# A nanobody against acyl carrier protein

The surface this nanobody covers on acyl carrier protein is largely helical: a patch of leucines and valines, bordered by charged side chains and loops. All structures and effects on binding described here are computed, so they are plausible estimates rather than measurements.

Target sequence: MSIDSTAPTPAPGPASDGFTLDDYVRFVNDEIGMPLAPEQVAADFDELPDWDSLYLLKLVTALEPAIGRKVPVGKVLEARSLKEIYELAVTG

Starting nanobody: QLQLVESGGGLVQAGGSLRLSCTASGSTALMGWFRQGPGKEREFVAVIDTSGGTTYYVDSVKGRFTISRDNAKNTLYLQMNSLKSEDTAVYYCAAAETLKNRLSYWGKGTRVTVSS

Here is the predicted structure of the unmutated complex.
Amino acid sequence: MSIDSTAPTPAPGPASDGFTLDDYVRFVNDEIGMPLAPEQVAADFDELPDWDSLYLLKLVTALEPAIGRKVPVGKVLEARSLKEIYELAVTG
Amino acid sequence: QLQLVESGGGLVQAGGSLRLSCTASGSTALMGWFRQGPGKEREFVAVIDTSGGTTYYVDSVKGRFTISRDNAKNTLYLQMNSLKSEDTAVYYCAAAETLKNRLSYWGKGTRVTVSS
């Protein structure tokens, strides 16, 4: 286990088996580049000050490789919150 | 409110091509195409960002369909090549009105029938 990158870390990455909500929040901040606090993940997109629908397309593009499984993209594009997208990604 | 009107549907033989258009009554952010075949749930086809620079397609249409947009005309396009019978569906235009919105506005659809 690498000492410089170690939290619960997984292959495939933090895969769907181990892809936690905390992993997702970190992913959104670090890989998508949208500032997100954990308490904001359930907020309706209309209430997120930094939300831009362009982040949604970045998220759709990047999420499947990050978690190593298919994501129901059509439902994701209609989602109302980042939490809803997370739930679709880990269950769908 | 934002209105979306699709056109360009019709009857085409397998292997043929068709171009769909969708004209929006005002400015849009994300836009996309969905389709619903007989007895099936609506499914995602393609989406394009506000500037037109980033696109995403369902696997079954990659290499055959091209989504594009002309923001000066408030118009979204879907170029459909190498059509197959499984592409038969009503095609719906969808849009987000603003950068904050999800895809939430829908047209009434245009029917595409691919005969073999």

At the start, binder Phe44 and Val47 cover target Leu77, with which binder Leu103 makes both packing contacts and a backbone hydrogen bond. Binder Tyr56 lies against target Val60 and Val73 and hydrogen-bonds to Glu64. Each mutant is made from the best design so far, called the working design.

## Thr50→Ser/Thr54→Asp/Ala96→Ile/Asn101→Ser

Carrying these changes, the binder is predicted to hold the target more strongly than the starting design does. Asp54 only grazes target Leu57, where threonine packed, while the larger Ile96 just reaches target Leu77. Ser101 gives up a faint contact with target Asp46, position 50 stays free of steady contacts, and binder Trp106 leaves target Glu78. These contacts do not explain the gain, but the mutant becomes the working design.

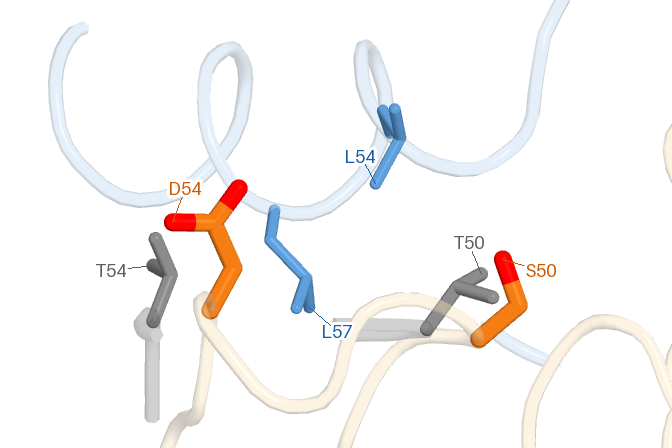
Thr54→Asp and Thr50→Ser with target Leu54 and Leu57; old side chains are gray, new ones orange and target residues blue. In every panel, a dashed line is a polar contact in that particular model; some don't hold up in repeat predictions, and the text doesn't count them.

## Val47→Asp/Leu103→Gln

What this mutant does to predicted binding is reduce it greatly, leaving no reliable pose. In the working design, both original side chains rest on target Leu77, and Val47 also meets target Leu57. Burying polar groups against these leucines is probably costly.

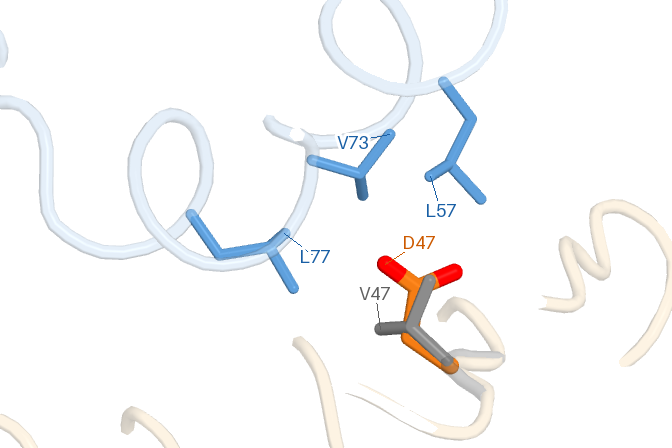
Val47→Asp, overlaid on the working design's pose, with target Leu57, Val73 and Leu77.

## Lys100→Asn/Leu103→Lys

Predicted affinity is sharply down for this pair, and the binder cannot be placed with confidence. Lys100 normally touches target Asp46 and hydrogen-bonds to the backbone of Leu48. Shortening it may matter, as may bringing a charged Lys103 to hydrophobic target Leu77.

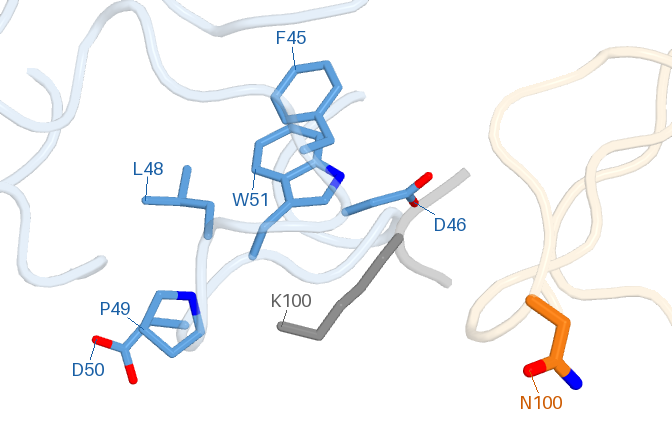
Lys100→Asn, overlaid on the working design's pose, with target Asp46, Leu48 and Trp51.

## Leu30→Tyr/Tyr56→Phe/Ser101→Gly/Leu103→Val

In this mutant, modelled binding is greatly diminished, and the pose is uncertain. Phenylalanine lacks the hydroxyl that binder Tyr56 offers target Glu64, and valine has less reach toward target Leu77. Binder Leu30 has only light contacts and Ser101 no steady ones, though added bulk or flexibility there could also hurt.

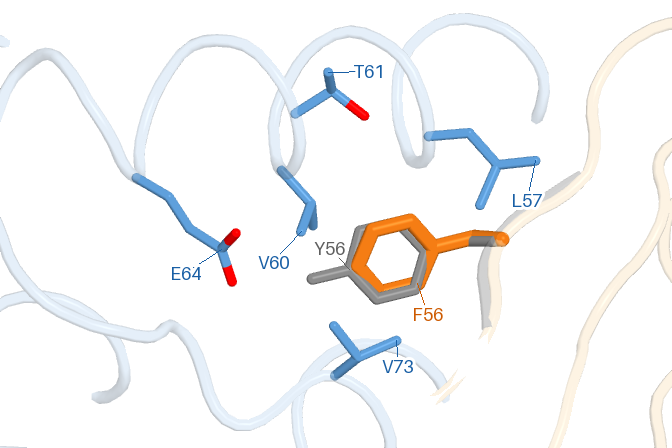
Tyr56→Phe, overlaid on the working design's pose, with target Val60, Glu64 and Val73.

## Gly52→Val/Lys100→Gly

Relative to the working design, predicted binding deteriorates severely, with no dependable pose. Binder Gly52 has no steady target contact, whereas glycine at 100 removes a side chain that reaches target Asp46 and Leu48. Either change could also reshape a binder loop.

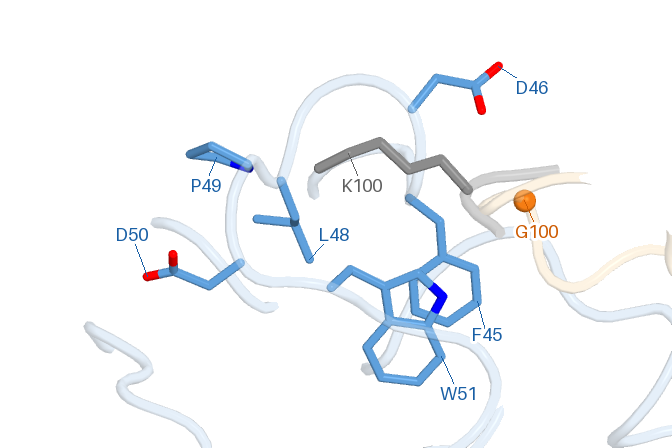
Lys100→Gly with target Asp46, Leu48 and Pro49.

## Gly52→Glu/Lys100→Gly

This variant is expected to be a far weaker binder than the working design, and its placement is unresolved. Glutamate at 52 fares like valine, so the cause could be the loss of that glycine, the loss of lysine's contacts with the target loop, or both.

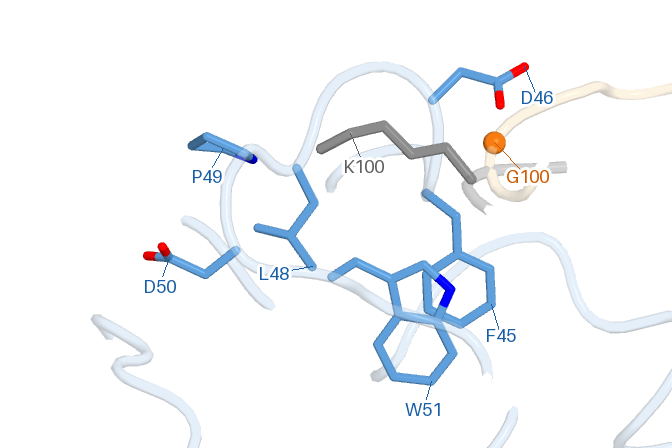
Lys100→Gly, overlaid on the working design's pose, with target Asp46, Leu48 and Asp50.

## Leu30→Gln/Asp49→Arg/Ser101→Thr/Arg102→Ser

With these changes, the binder forms a much weaker predicted interaction and finds no convincing pose. Removing Arg102 should relieve repulsion from target Arg80, but sacrifices packing on that residue and Ala79. Binder Gln30 and Arg49 also put polar groups where the originals skim target leucines. No single cause can be separated out.

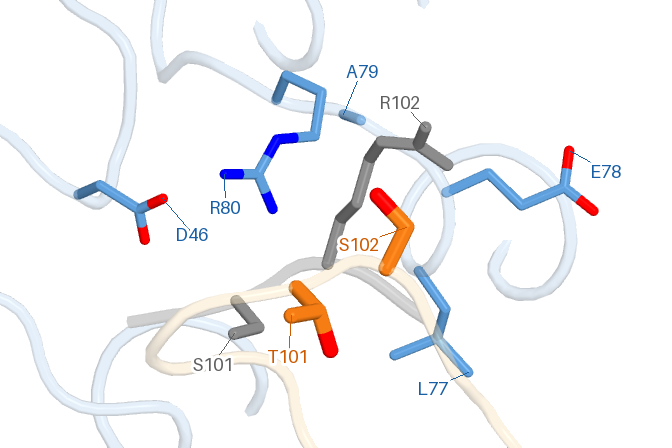
Arg102→Ser and Ser101→Thr with target Asp46, Ala79 and Arg80.

## Leu30→Ile/Lys100→Gly

The computed effect of this pair is a large loss of binding, with no trustworthy pose. Binder Leu30 only brushes target Ser53, Leu56 and Leu77, and isoleucine is a conservative replacement. Suspicion therefore falls on Lys100→Gly in this background, though it is not tested alone.

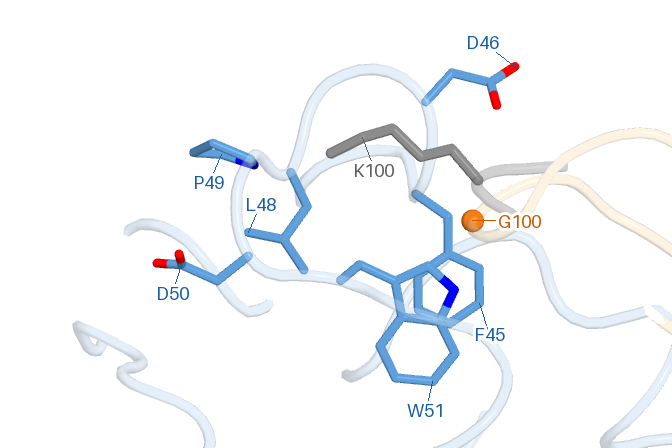
Lys100→Gly, overlaid on the working design's pose, with target Phe45, Asp46 and Leu48.

## Val47→Ala/Tyr56→Leu/Arg102→Gly/Leu103→Thr

Predicted affinity falls steeply here, and no clear pose emerges. Every change trims a side chain that packs on the target, so the binder probably covers less of target Leu57, Val60, Val73 and Leu77. Leucine also cannot keep tyrosine's hydrogen bond to target Glu64.

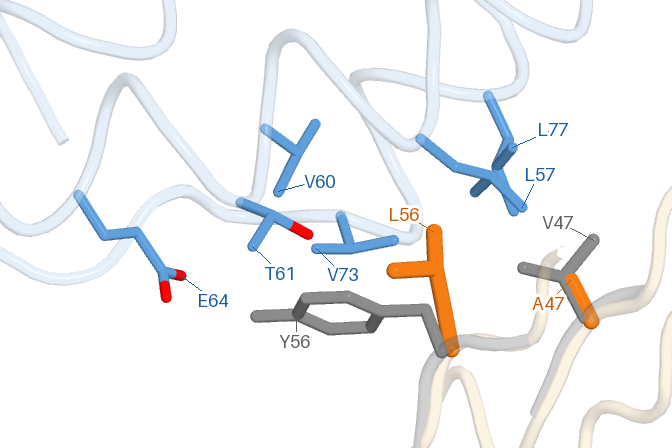
Tyr56→Leu and Val47→Ala, overlaid on the working design's pose, with target Leu57, Val60, Glu64 and Leu77.

## Ala29→Ser/Leu30→Ile/Thr98→Glu/Lys100→Gly

For this mutant, modelled binding is much diminished and the pose is in doubt. It repeats Leu30→Ile/Lys100→Gly, with no rescue from the changes at binder Ala29, which grazes target Ser53, or at binder Thr98, which has no steady contact.

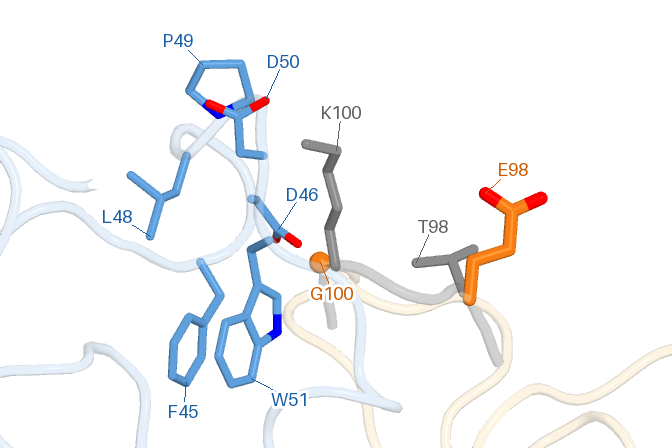
Lys100→Gly and Thr98→Glu, overlaid on the working design's pose, with target Asp46, Leu48 and Asp50.

## Ala29→Ser/Leu99→Ala/Ser101→His/Leu103→Val

Against the working design, predicted binding deteriorates. His101 gains packing on target Phe45, Trp51, Ala79 and Arg80, plus a hydrogen bond to the Ala79 backbone, while binder Ser29 contacts the target as lightly as alanine. However, binder Val103 loses the backbone bond and most packing with target Leu77, binder Ala99 leaves target Asp52, and binder Arg102 leaves target Arg80. The losses apparently outweigh the gains.

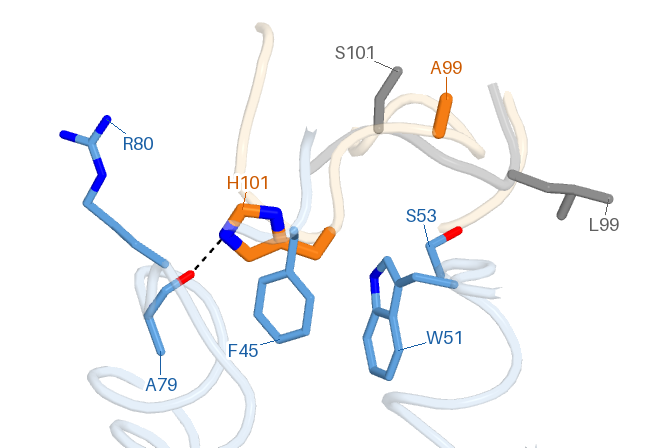
Ser101→His and Leu99→Ala, with the old binder overlaid on the new pose, beside target Phe45, Trp51, Ala79 and Arg80.

## Ala29→Asp/Ser51→Arg

This variant is predicted to be a stronger binder than the working design. Where alanine hardly reached, Asp29 hydrogen-bonds to target Ser53 and packs against Leu54, despite the like charge of target Asp52 nearby. Binder Arg51 makes no steady contact, and binder Leu99 loses its hold on Asp52. The contacts suggest Asp29 as the source of the gain without isolating it. Both changes are carried forward.

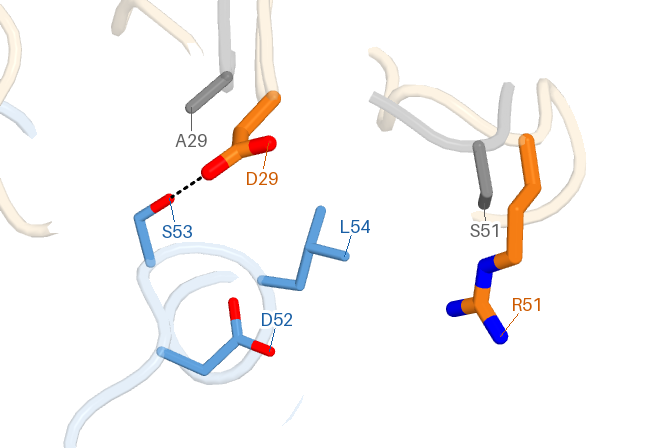
Ala29→Asp and Ser51→Arg with target Asp52, Ser53 and Leu54.

## Tyr56→Arg/Lys100→Gly

Carrying this pair, the binder is expected to interact far more weakly than the new working design, and it has no settled pose. The tyrosine ring that covers target Val60 and Val73 is gone. Binder Lys100 has no steady contact in this working design, so lost lysine contacts cannot explain the drop.

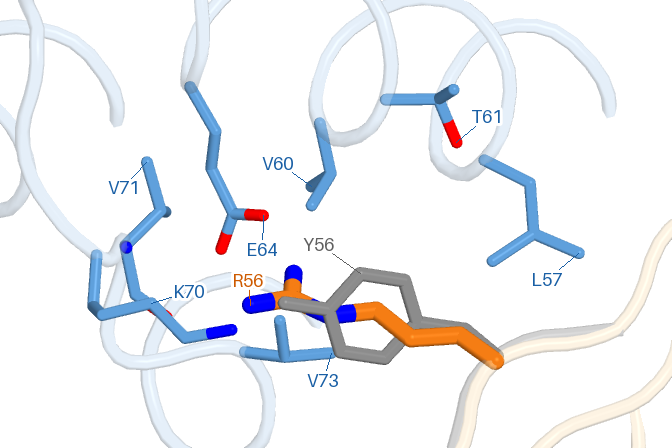
Tyr56→Arg, overlaid on the working design's pose, with target Val60, Glu64 and Val73.

## Tyr56→Arg/Leu99→Gly

This mutant does essentially nothing to predicted binding, and it is not kept. Arg56 gives up target Val60 but keeps Val73 and forms a salt bridge with Glu64, plausibly an even trade. Position 99 has no steady contact either way, and binder Leu30 shifts from target Leu57 to Leu77. Arginine at 56 can therefore be tolerated.

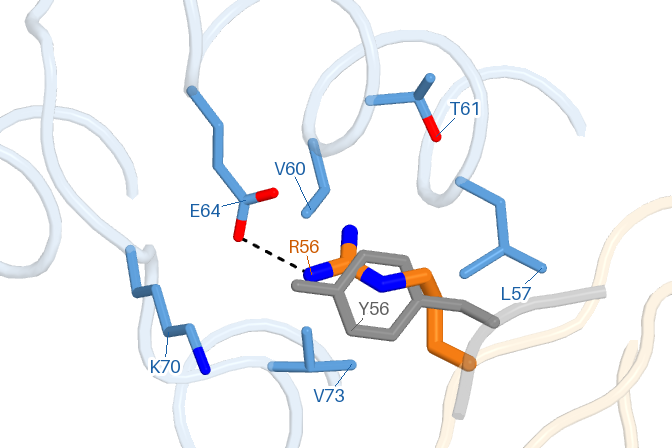
Tyr56→Arg with target Val60, Glu64 and Val73.

## Leu99→Gly/Lys100→Gly

Predicted affinity is up for this pair, which enters the working design. Neither old side chain has a steady contact, and Gly100 merely skims target Ser53. Binder Asp29 even loses its hydrogen bond to target Ser53 and its packing on Leu54, and binder Leu30 leaves target Leu56, so these shifts do not explain the gain. Adjacent glycines may allow a better loop shape. Since every earlier mutant containing Lys100→Gly fares badly, its effect seems to depend on the surrounding sequence.

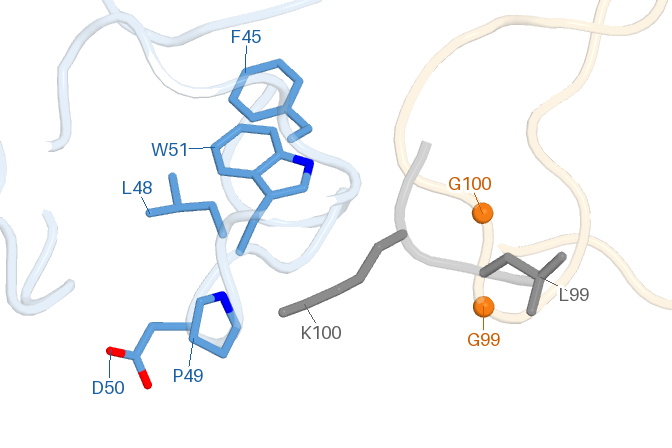
Lys100→Gly and Leu99→Gly with target Phe45, Leu48 and Trp51.

## Asp29→His/Ser101→Val

In this mutant, modelled binding is diminished. In the working design, Ser101 now hydrogen-bonds to target Asp46. Valine trades that bond for packing on target Phe45 and Trp51, keeping a backbone bond to the latter. Binder His29 engages target Ser53 and Leu54 more closely than aspartate, and binder Arg102 gains a bond to the backbone of target Ala79. The lost serine bond may contribute, but the contacts give no clear explanation.

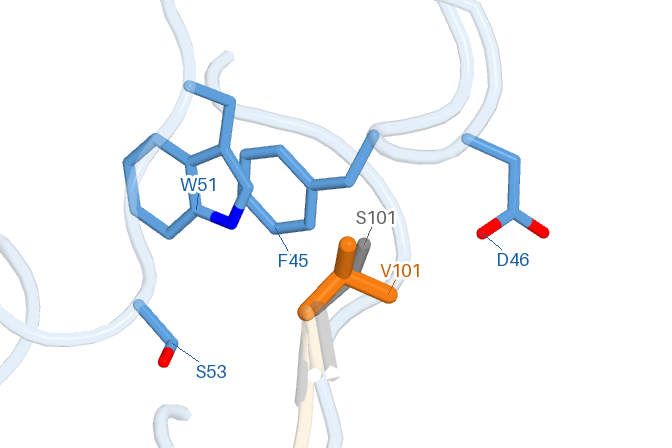
Ser101→Val with target Phe45, Asp46 and Trp51.

## Arg51→Ile/Ser101→Met

Predicted binding persists about unchanged, and the working design stays. Ile51 loses the salt bridge to target Asp52 and the packing on Leu54 that arginine now makes. Binder Met101, like valine, exchanges the bond to target Asp46 for contact with Phe45 and Trp51. Binder Arg102 again bonds to target Ala79, while binder Val47 leaves target Leu57. Flexible methionine may fit the aromatic rings well enough to offset the losses.

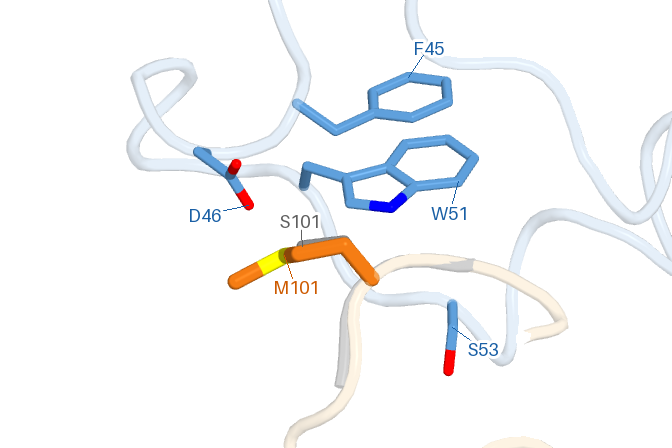
Ser101→Met with target Phe45, Asp46 and Trp51.

## Asp29→Gly/Leu30→Ile/Arg51→Glu/Asp54→Ser

This variant is predicted to be a far weaker binder than the working design. Glu51 loses the salt bridge and may be repelled by target Asp52, unlike the neutral isoleucine just tried. Binder Ile30 contacts target Leu56 instead of Leu77, and binder Gly29 loses aspartate's light contacts. Binder Ser54 still grazes target Leu57, and new packing of binder Ser101 on target Phe45 does not compensate.

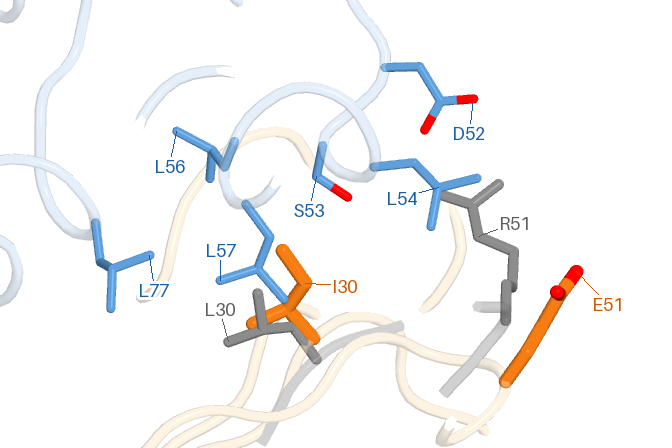
Leu30→Ile and Arg51→Glu with target Asp52, Leu54, Leu56 and Leu77.

## The final design and what this target wants

The best design is the one reached with Leu99→Gly/Lys100→Gly, which also carries Thr50→Ser/Thr54→Asp/Ala96→Ile/Asn101→Ser and Ala29→Asp/Ser51→Arg. Its predicted binding is far better than the starting design's, and its interface is modelled with confidence.

Final sequence: QLQLVESGGGLVQAGGSLRLSCTASGSTDLMGWFRQGPGKEREFVAVIDSRGGDTYYVDSVKGRFTISRDNAKNTLYLQMNSLKSEDTAVYYCAAIETGGSRLSYWGKGTRVTVSS

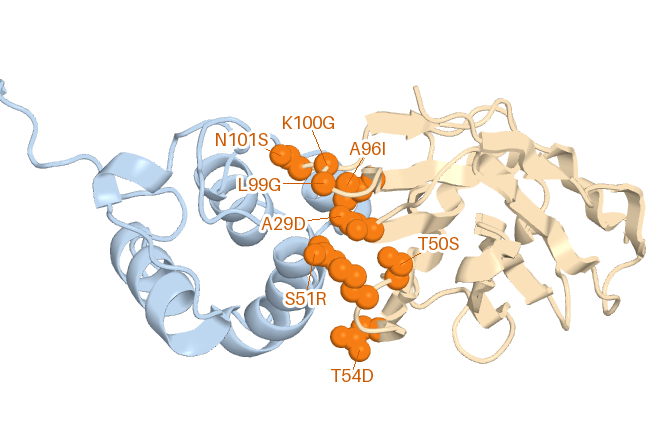
The final complex, with the target pale blue, the binder pale orange and side chains that differ from the start as orange spheres.

The predictions favor a hydrophobic center, with binder Leu30, Phe34, Phe44, Val47 and Leu103 covering target Leu57, Val73, Gly74 and Leu77, and Leu103 keeping its backbone bond. Binder position 56 does best with a side chain that both packs and bonds to target Glu64: tyrosine or, in one combination, arginine.

At the rim, the favored design pairs binder Arg51 with target Asp52, binder Asp59 with target Lys70, and binder Ser101 with target Asp46, although Ile51 with Met101 does about as well. Binder Arg102 and Trp106 rest on target Glu78.

The predictions argue against small or polar residues at binder positions 47 and 103, an acid at 51, and glycine at 100 without glycine at 99. Each of these warnings comes from combined changes, so none is established for a position alone.